The target is a DUF3301 domain-containing protein from Gammaproteobacteria.

Target sequence: MNDPASSVIPALLLLGAVGLWWHASTQALDRARQVARNFCHRQRWQLLDQTVSIQSTYARRGGYGLELVRRYRFDFCPDGSSRMPGGVLMRGGRPLRIWADGPDGKVVEELT

Starting antibody Fv, with heavy (HC) and light (LC) chains each numbered sequentially: VH: EVQLQESGPSLVKPSQTLSLTCSVTGVSITENFLNWIRKFPGNKFEYMGYIDDDGDTYYNPSLKSRISFTRDTSKNQFYLKLNSVTTEDTATYYCAIRTGTIWGAGTTVTVSS VL: DVVMTQSPVSLPVSLGDQASISCRSSQSLVGSYGYNYLHWFLQKPGQSPKLLIYKASNRASGVPDRFSGSGSGTDFTFKISRVEAEDLGVYFCFQTIYTSHTFGGGTKLEIK

Predicted complex (target, then binder):
Amino acid sequence: MNDPASSVIPALLLLGAVGLWWHASTQALDRARQVARNFCHRQRWQLLDQTVSIQSTYARRGGYGLELVRRYRFDFCPDGSSRMPGGVLMRGGRPLRIWADGPDGKVVEELT
Amino acid sequence: EVQLQESGPSLVKPSQTLSLTCSVTGVSITENFLNWIRKFPGNKFEYMGYIDDDGDTYYNPSLKSRISFTRDTSKNQFYLKLNSVTTEDTATYYCAIRTGTIWGAGTTVTVSS
Amino acid sequence: DVVMTQSPVSLPVSLGDQASISCRSSQSLVGSYGYNYLHWFLQKPGQSPKLLIYKASNRASGVPDRFSGSGSGTDFTFKISRVEAEDLGVYFCFQTIYTSHTFGGGTKLEIK
Repeated sequence: MNDPASSVIPALLLLGAVGLWWHASTQALDRARQVARNFCHRQRWQLLDQTVSIQSTYARRGGYGLELVRRYRFDFCPDGSSRMPGGVLMRGGRPLRIWADGPDGKVVEELT
Repeated sequence: EVQLQESGPSLVKPSQTLSLTCSVTGVSITENFLNWIRKFPGNKFEYMGYIDDDGDTYYNPSLKSRISFTRDTSKNQFYLKLNSVTTEDTATYYCAIRTGTIWGAGTTVTVSS
Repeated sequence: DVVMTQSPVSLPVSLGDQASISCRSSQSLVGSYGYNYLHWFLQKPGQSPKLLIYKASNRASGVPDRFSGSGSGTDFTFKISRVEAEDLGVYFCFQTIYTSHTFGGGTKLEIK
């Protein structure tokens, strides 16, 4: 049975789900950018804000069900002339791991 | 219970490639940093590098030209290859996860003609 | 590379004594969030290394309270308040702030 309401309602629910997913993804990127900016500021490094991008996403079982873990990459400038890479692993709005090719060597900080 | 076990040859000839396997039970390798560390005679440890949870590798610069890591997520195993070995590569090789929280038992590899 | 200097090389003790081991690094091990990425482990003959203290002062799961760690920056201390026969072995410090992790030379805890 293919009545019009049975086709229209699933299509509208799909469009709504895609919109919510897009909104959540853009908010997650903004949080990751903010974490990367604060991390760089603490070292007196300048984050190149437009370089923050998603690298991977996976799901993990947390205490309240499934939680998304997202890995981001970014570039920063430690001295006004160099461009060095870094990254952050985020669970929701909380950083789990931050790494960078720092001027004194490659570093990694596990925050859990 | 999480367990790691190294396996591979105990004797390798100079100039050959050393290949080791780390078998992991009790946790998924895709959610962990996967580390290789070796211990030389005389209690000297050397960190060899890692595979991160995204599958990207880091190699200690002292070994970078000779070393490679891979993993097989379906077998829950990860692997070390060290090319062009010399007697100075004789050591006990360990795999580890969670930044050195959980170590394997170690496998002793002797490089000798 | 960060040089980790551990002292003493050998520490003879009587059971029940306090033991103290020093670890000094050539560079600061403090991360951007204030954590000290200096850790302590024990290796007994024929056994796997066992983590005792992580991030300078936190006891790993299942480690008795007679084990403790302290220090910040470049100078760190590991202590056993009352040495037991099961504590004998070689103790190592190691750092993880730089991705080229480096280890101390070890301190052998042995009976007088």

All structures and changes in binding described here are computed predictions, not measurements.

The first variant combines HC F33G+Y58D with LC Y37F+Y98F. HC Phe33 lies against target Arg97, and HC Tyr58 against target Lys106. LC Tyr37 contacts target Glu109 and hydrogen-bonds to the Glu110 backbone, while LC Tyr98 covers target Gly105 and Val107. If these mutations were made, binding would probably be severely compromised. No reliable pose emerges, possibly because two rings and a bonding hydroxyl disappear together. The starting design is kept.

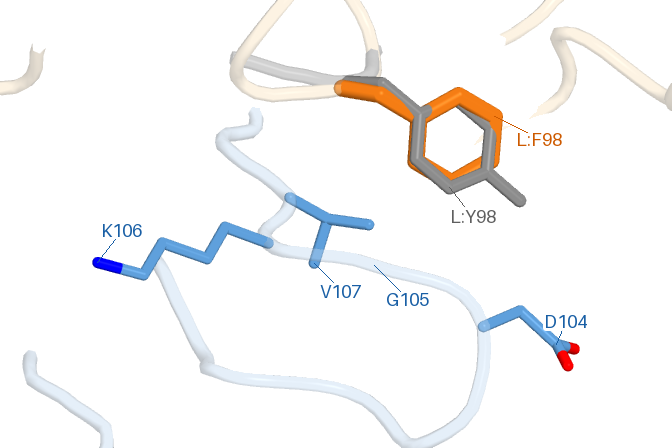
LC Y98F overlaid on the earlier pose, with the old side chain gray, the new one orange and target Asp104 to Val107 blue. Throughout, dashed lines are the polar contacts of just the one model drawn; only those that persist from model to model count as bonds in the text.

Next, HC E31Y accompanies LC T99D. HC Glu31 grazes target Arg60; LC Thr99 pairs with the backbone of target Lys106 and contacts both it and Val108. Predicted binding moves downward, and the variant is dropped. HC Tyr31 reaches target Tyr58, but LC Asp99 loses target Val108, and other contacts lapse. A carboxylate may be a poor neighbor for that valine.

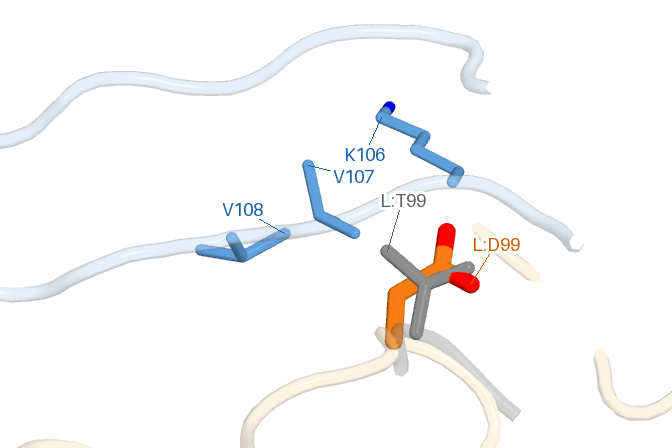
LC T99D beside target Lys106, Val107 and Val108.

LC I97Y replaces an isoleucine that pairs with the backbone of target Val108 and touches Glu109. With tyrosine in place, the binder is predicted to outperform the best design so far. LC Tyr97 keeps both interactions and adds target Val107. The larger side chain probably covers this strand better, although some HC contacts are lost. The mutation is carried forward.

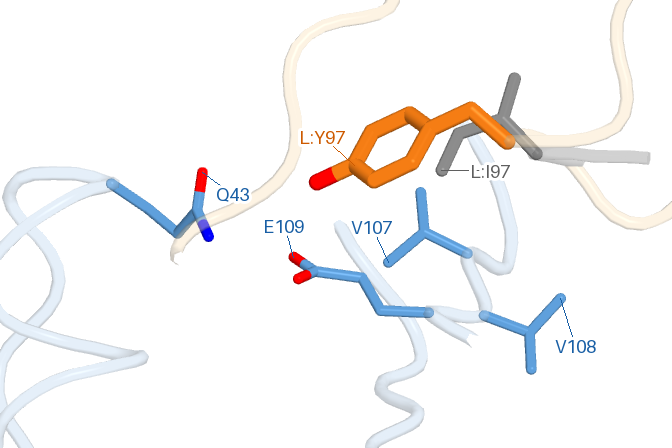
LC I97Y near target Gln43 and Val107 to Glu109.

HC D54E then joins LC G31D+Y37N+Y97T. HC Asp54 forms a salt bridge with target Arg71, LC Gly31 skims target Glu109, and the two LC tyrosines span target Val107 to Glu110. These mutations greatly undermine the modelled interaction and are discarded. The complex cannot be placed with confidence; shortening both tyrosines may leave the strand poorly covered.

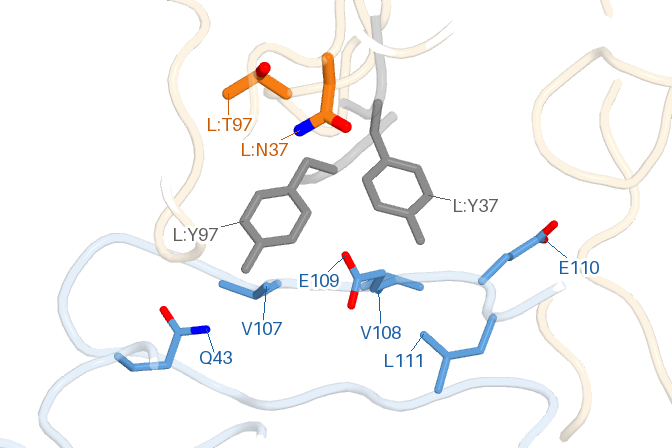
LC Y97T+Y37N with target Gln43 and Val107 to Leu111.

LC Y33N+Y97L alters two rings, the first against target Pro95, Ile98 and Leu111, the second against target Val107 and Glu109. The pair is expected to make the binder far less potent and is not kept. No dependable pose results. Asparagine plausibly suits the hydrophobic patch poorly, but this variant does not separate the mutations.

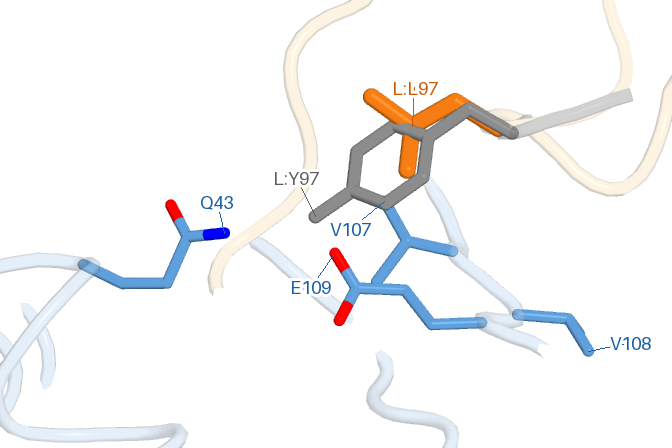
LC Y97L near target Gln43 and Val107 to Glu109.

HC I29V trims a residue with no stable target contact. Its predicted affinity comes out about even with the best design so far, and isoleucine stays. Valine likewise makes no lasting contact, and the interactions gained elsewhere with target Ser56 and Arg71 bring no evident benefit.

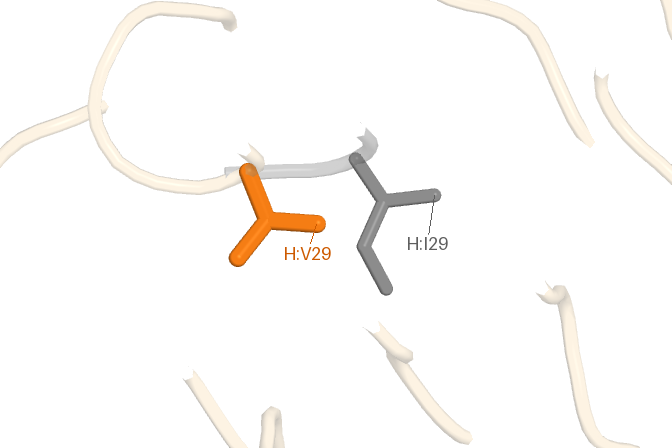
HC I29V, with no target residue close enough to draw.

HC F33W is combined with LC S32T+Y33F+T99P. HC Phe33 meets target Arg97, and LC Ser32 touches target Phe39 and hydrogen-bonds to Arg42 and Glu109. LC Tyr33 occupies the hydrophobic patch, and LC Thr99 pairs with target Lys106. Were these mutations adopted, binding would probably suffer greatly, so they are left out. No pose is trustworthy. Proline, lacking an amide hydrogen, could disrupt the backbone pairing, though the other mutations may contribute.

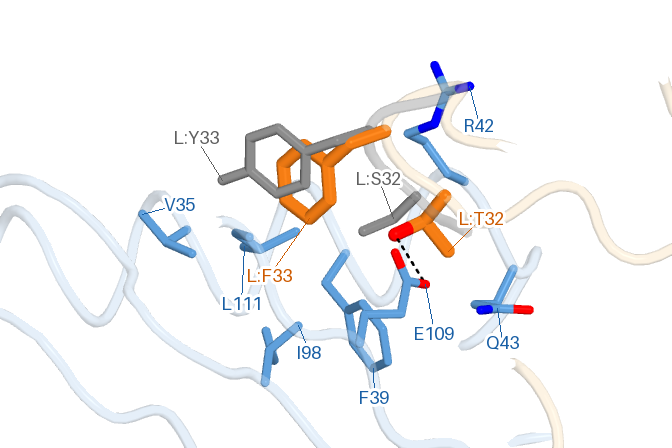
LC S32T+Y33F among target Phe39, Arg42, Ile98, Glu109 and Leu111.

LC Y37Q+T99I changes residues that hydrogen-bond to the target backbone at Glu110 and Lys106, respectively. The predicted direction of binding is steeply downward, and neither is retained. The model settles on no clear arrangement. Loss of the ring against target Glu109 is one possible cause, and the extra bulk of isoleucine another.

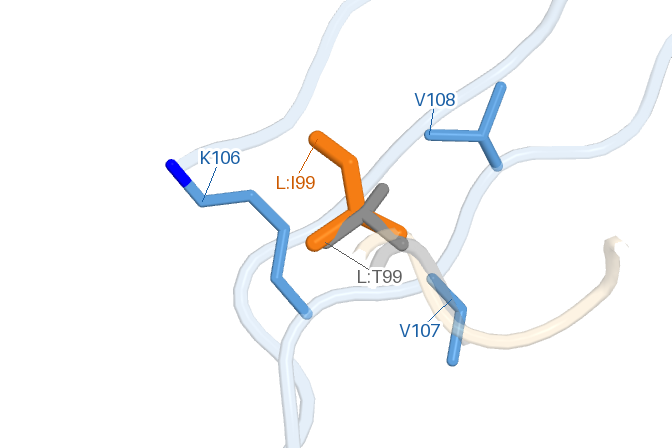
LC T99I beside target Lys106, Val107 and Val108.

In HC T30E+D53E+D54P+Y58V, the outer two positions have no persistent contact. HC Asp53 forms salt bridges with target Arg60 and Arg97, and HC Asp54 with target Arg71. With this set in place, the binder is predicted to surpass the best design so far, and all four are carried forward. HC Glu53 keeps the bridge to target Arg97, and HC Pro54 rests on target Arg71, which now pairs with HC Asp52 and HC Asp56. Proline may shape the loop to present these acids, but no mutation can be credited alone.

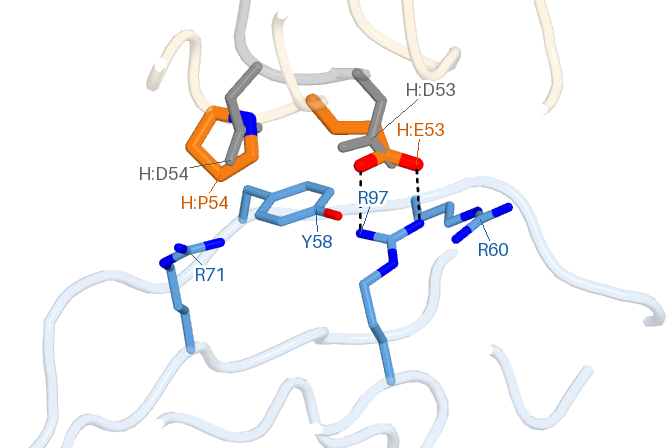
HC D53E+D54P with target Tyr58, Arg60, Arg71 and Arg97.

LC T99V swaps a hydroxyl for a methyl group on a residue lying along target Lys106 to Val108. The mutation leaves the computed interaction essentially undisturbed, and threonine stays. Valine preserves the backbone bond and packing with target Lys106 and Val108, suggesting that the hydroxyl is dispensable.

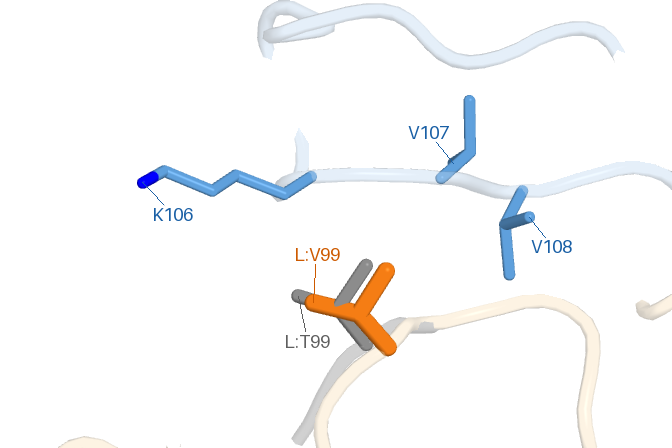
LC T99V beside target Lys106, Val107 and Val108.

HC E53W comes with LC Y37K+T96V+Y98T. HC Glu53 pairs with target Arg97; the LC residues respectively contact target Glu109 and Glu110, brush Val108, and cover Gly105 and Val107. The combination is predicted to render the binder much less potent and is rejected. No convincing pose is found, perhaps because a salt bridge and two aromatic contacts are removed at once.

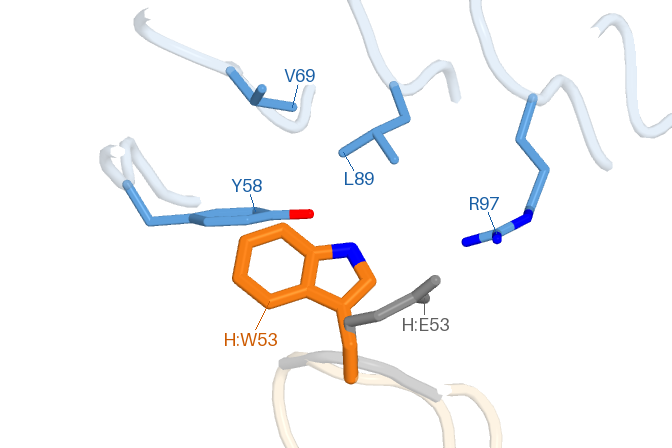
HC E53W overlaid on the earlier pose, near target Tyr58, Val69, Leu89 and Arg97.

In LC Y33N+T96G, the outgoing tyrosine hydrogen-bonds to target Arg42 and lies against it, Ile98 and Leu111; the threonine only grazes target Val108. Predicted affinity comes out far behind, and the variant is set aside. LC Asn33 makes only glancing contacts, and LC Lys55 loses its bond to target Glu110. Both variants containing LC Y33N fare badly, pointing to a need for hydrophobic bulk there.

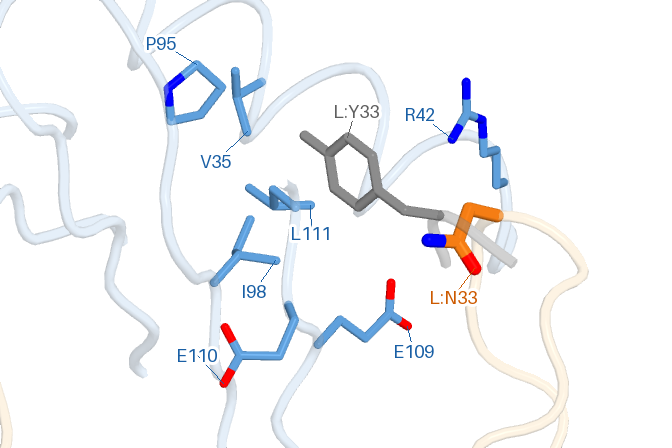
LC Y33N among target Arg42, Pro95, Ile98 and Leu111.

HC D52W is joined by LC Y33M+Y37R+T99D. HC Asp52 pairs with target Arg71, LC Tyr33 fills the hydrophobic patch, and LC Tyr37 and LC Thr99 hold the target strand. If these changes were made, binding would probably be greatly impaired, so none is kept. Without a reliable pose, the cost of the lost acid cannot be separated from that of the LC changes.

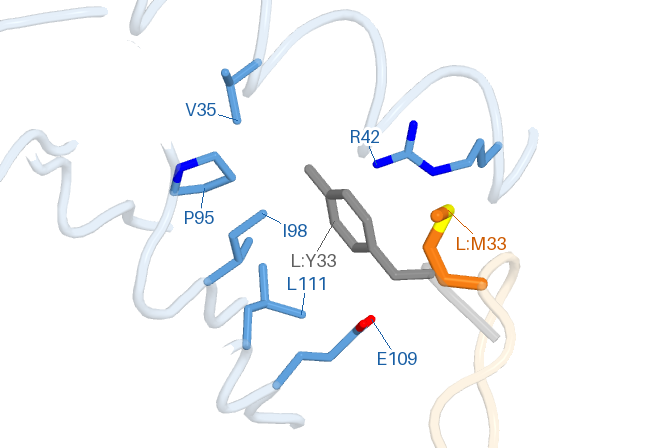
LC Y33M overlaid on the earlier pose, near target Arg42, Ile98 and Leu111.

HC L34W and LC V30L enlarge two residues that make no sustained target contact. Predicted binding moves upward, and both are carried forward. Neither new side chain engages the target. HC Glu30 gains contacts with target Tyr58 and Arg60, while a few others lapse, including the bond from LC Tyr37 to target Glu110. The loops may shift indirectly, but the contacts do not clearly explain the gain.

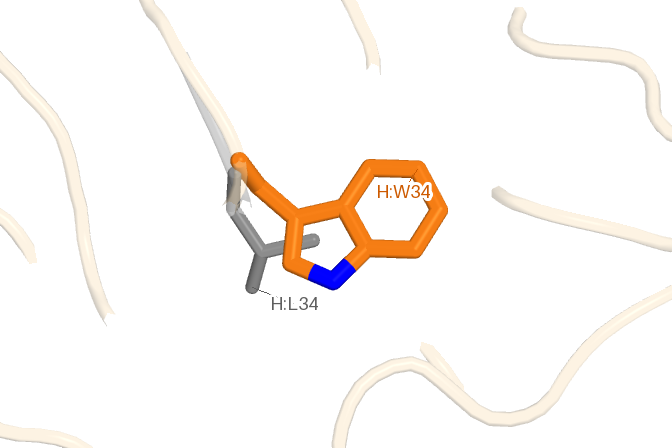
HC L34W, with the old binder overlaid on the new pose and no target residue close enough to draw.

HC E53L+P54F is paired with LC Y33L+Y98S. HC Glu53 contacts target Leu96 and Arg97, and HC Pro54 now sits against target Tyr58, Val69 and Leu89. LC Tyr33 meets target Arg42 and Leu111, and LC Tyr98 target Gly105 and Val107. So mutated, the binder is predicted to fall far short of the best design so far, which stands. Its placement is uncertain; losing the salt bridge to target Arg97 and both LC rings could be responsible.

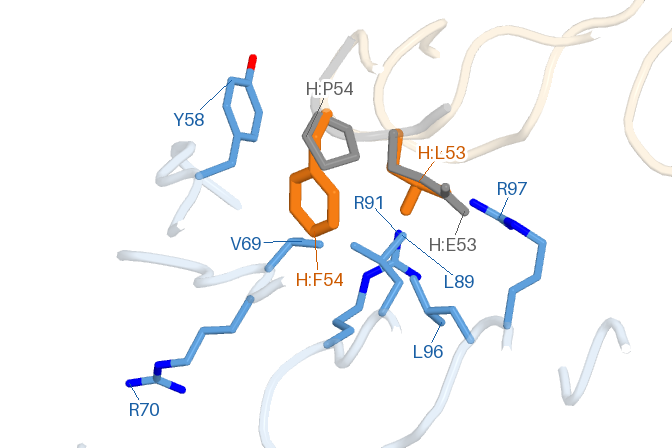
HC P54F+E53L overlaid on the earlier pose, near target Tyr58, Val69, Leu89 and Arg97.

HC D56F and LC Y33F replace an aspartate salt-bridged to target Arg71 and a tyrosine against target Arg42 and Leu111. The modelled interaction is about as strong as before, and the pair is not adopted. HC Phe56 still lies against target Arg71, LC Phe33 contacts target Phe39 and Leu111, and the LC gains hydrogen bonds elsewhere. The ring at LC position 33 seems to matter more than its hydroxyl, although opposing effects could cancel.

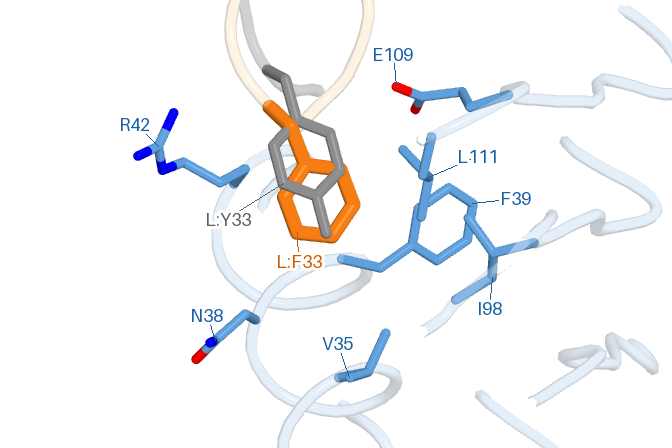
LC Y33F among target Phe39, Arg42, Ile98 and Leu111.

HC P54M and LC Y97L change the proline against target Tyr58, Val69 and Leu89, and the strand-covering tyrosine, which now also hydrogen-bonds to target Gln43. They are expected to leave the binder about equally potent and are not carried forward. Methionine spreads over more of the target, while leucine keeps the strand contacts but loses target Gln43. This apparent tolerance of leucine suggests that asparagine is the main liability in LC Y33N+Y97L.

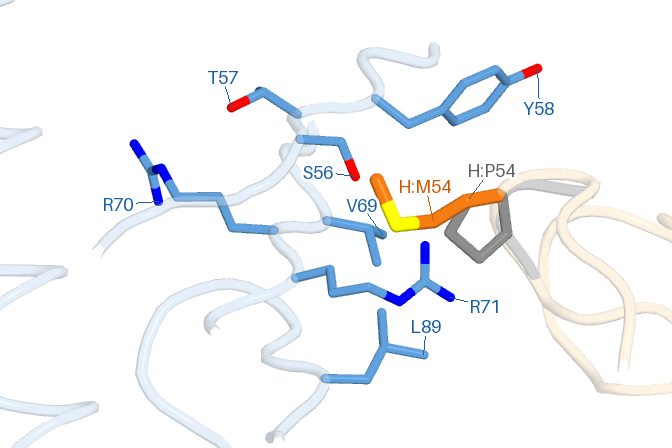
HC P54M with target Ser56 to Tyr58, Val69 to Arg71 and Leu89.

HC E53Q is combined with LC S32T+K55D+T96K. HC Glu53 pairs with target Arg97, and LC Ser32 contacts target Phe39, Gln43 and Glu109. LC Lys55 and LC Thr96 lightly touch target Glu110 and Val108, respectively. Predicted affinity comes out far behind, and the variant is dropped. No credible pose remains. Neutralizing the partner of target Arg97 and placing an acid near target Glu110 may both be costly.

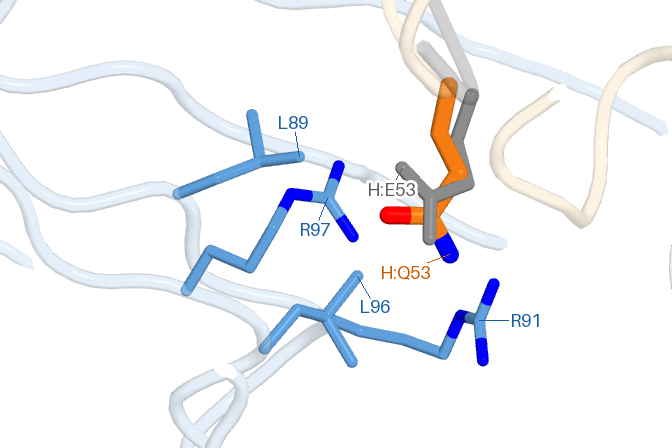
HC E53Q overlaid on the earlier pose, near target Leu89, Arg91, Leu96 and Arg97.

The best design overall carries HC T30E+L34W+D53E+D54P+Y58V and LC V30L+I97Y. It has a confidently modelled interface and is predicted to bind far better than the starting design.

Final sequence: VH: EVQLQESGPSLVKPSQTLSLTCSVTGVSIEENFWNWIRKFPGNKFEYMGYIDEPGDTVYNPSLKSRISFTRDTSKNQFYLKLNSVTTEDTATYYCAIRTGTIWGAGTTVTVSS VL: DVVMTQSPVSLPVSLGDQASISCRSSQSLLGSYGYNYLHWFLQKPGQSPKLLIYKASNRASGVPDRFSGSGSGTDFTFKISRVEAEDLGVYFCFQTYYTSHTFGGGTKLEIK

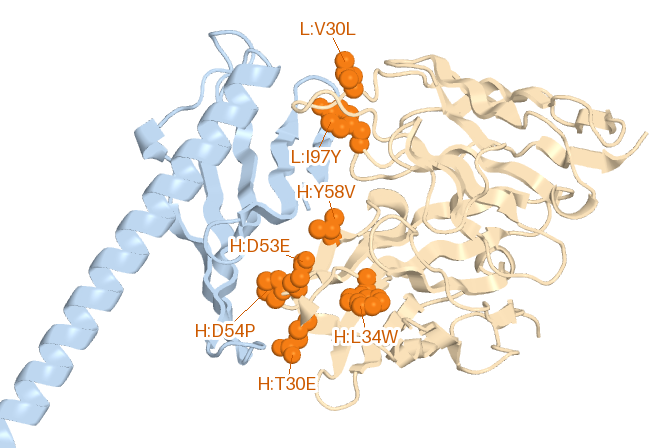
The final complex, with the target pale blue, the binder pale orange and side chains that differ from the start as orange spheres.

The predictions favor a binder that follows the target strand from Gly105 to Glu110, with backbone bonds from LC positions 97 and 99. Tyrosine suits LC 97, where leucine also appears tolerated, and threonine or valine suits LC 99. LC Ser32 and LC Tyr37 hydrogen-bond to target Glu109, LC Tyr98 covers target Gly105 and Val107, and an aromatic ring at LC 33 meets target Leu111. On the HC, the predictions favor acids facing arginines: positions 30 and 31 for target Arg60, 53 for target Arg97, and 52 and the apparently replaceable 56 for target Arg71. Nonpolar proline or methionine fits HC 54, against target Tyr58, Val69 and Leu89.

The predictions disfavor asparagine at LC 33, aspartate or proline at LC 99, replacement of LC Tyr37 or LC Tyr98, and loss of the acid at HC 53. Each of these cautions rests on variants carrying several mutations at once.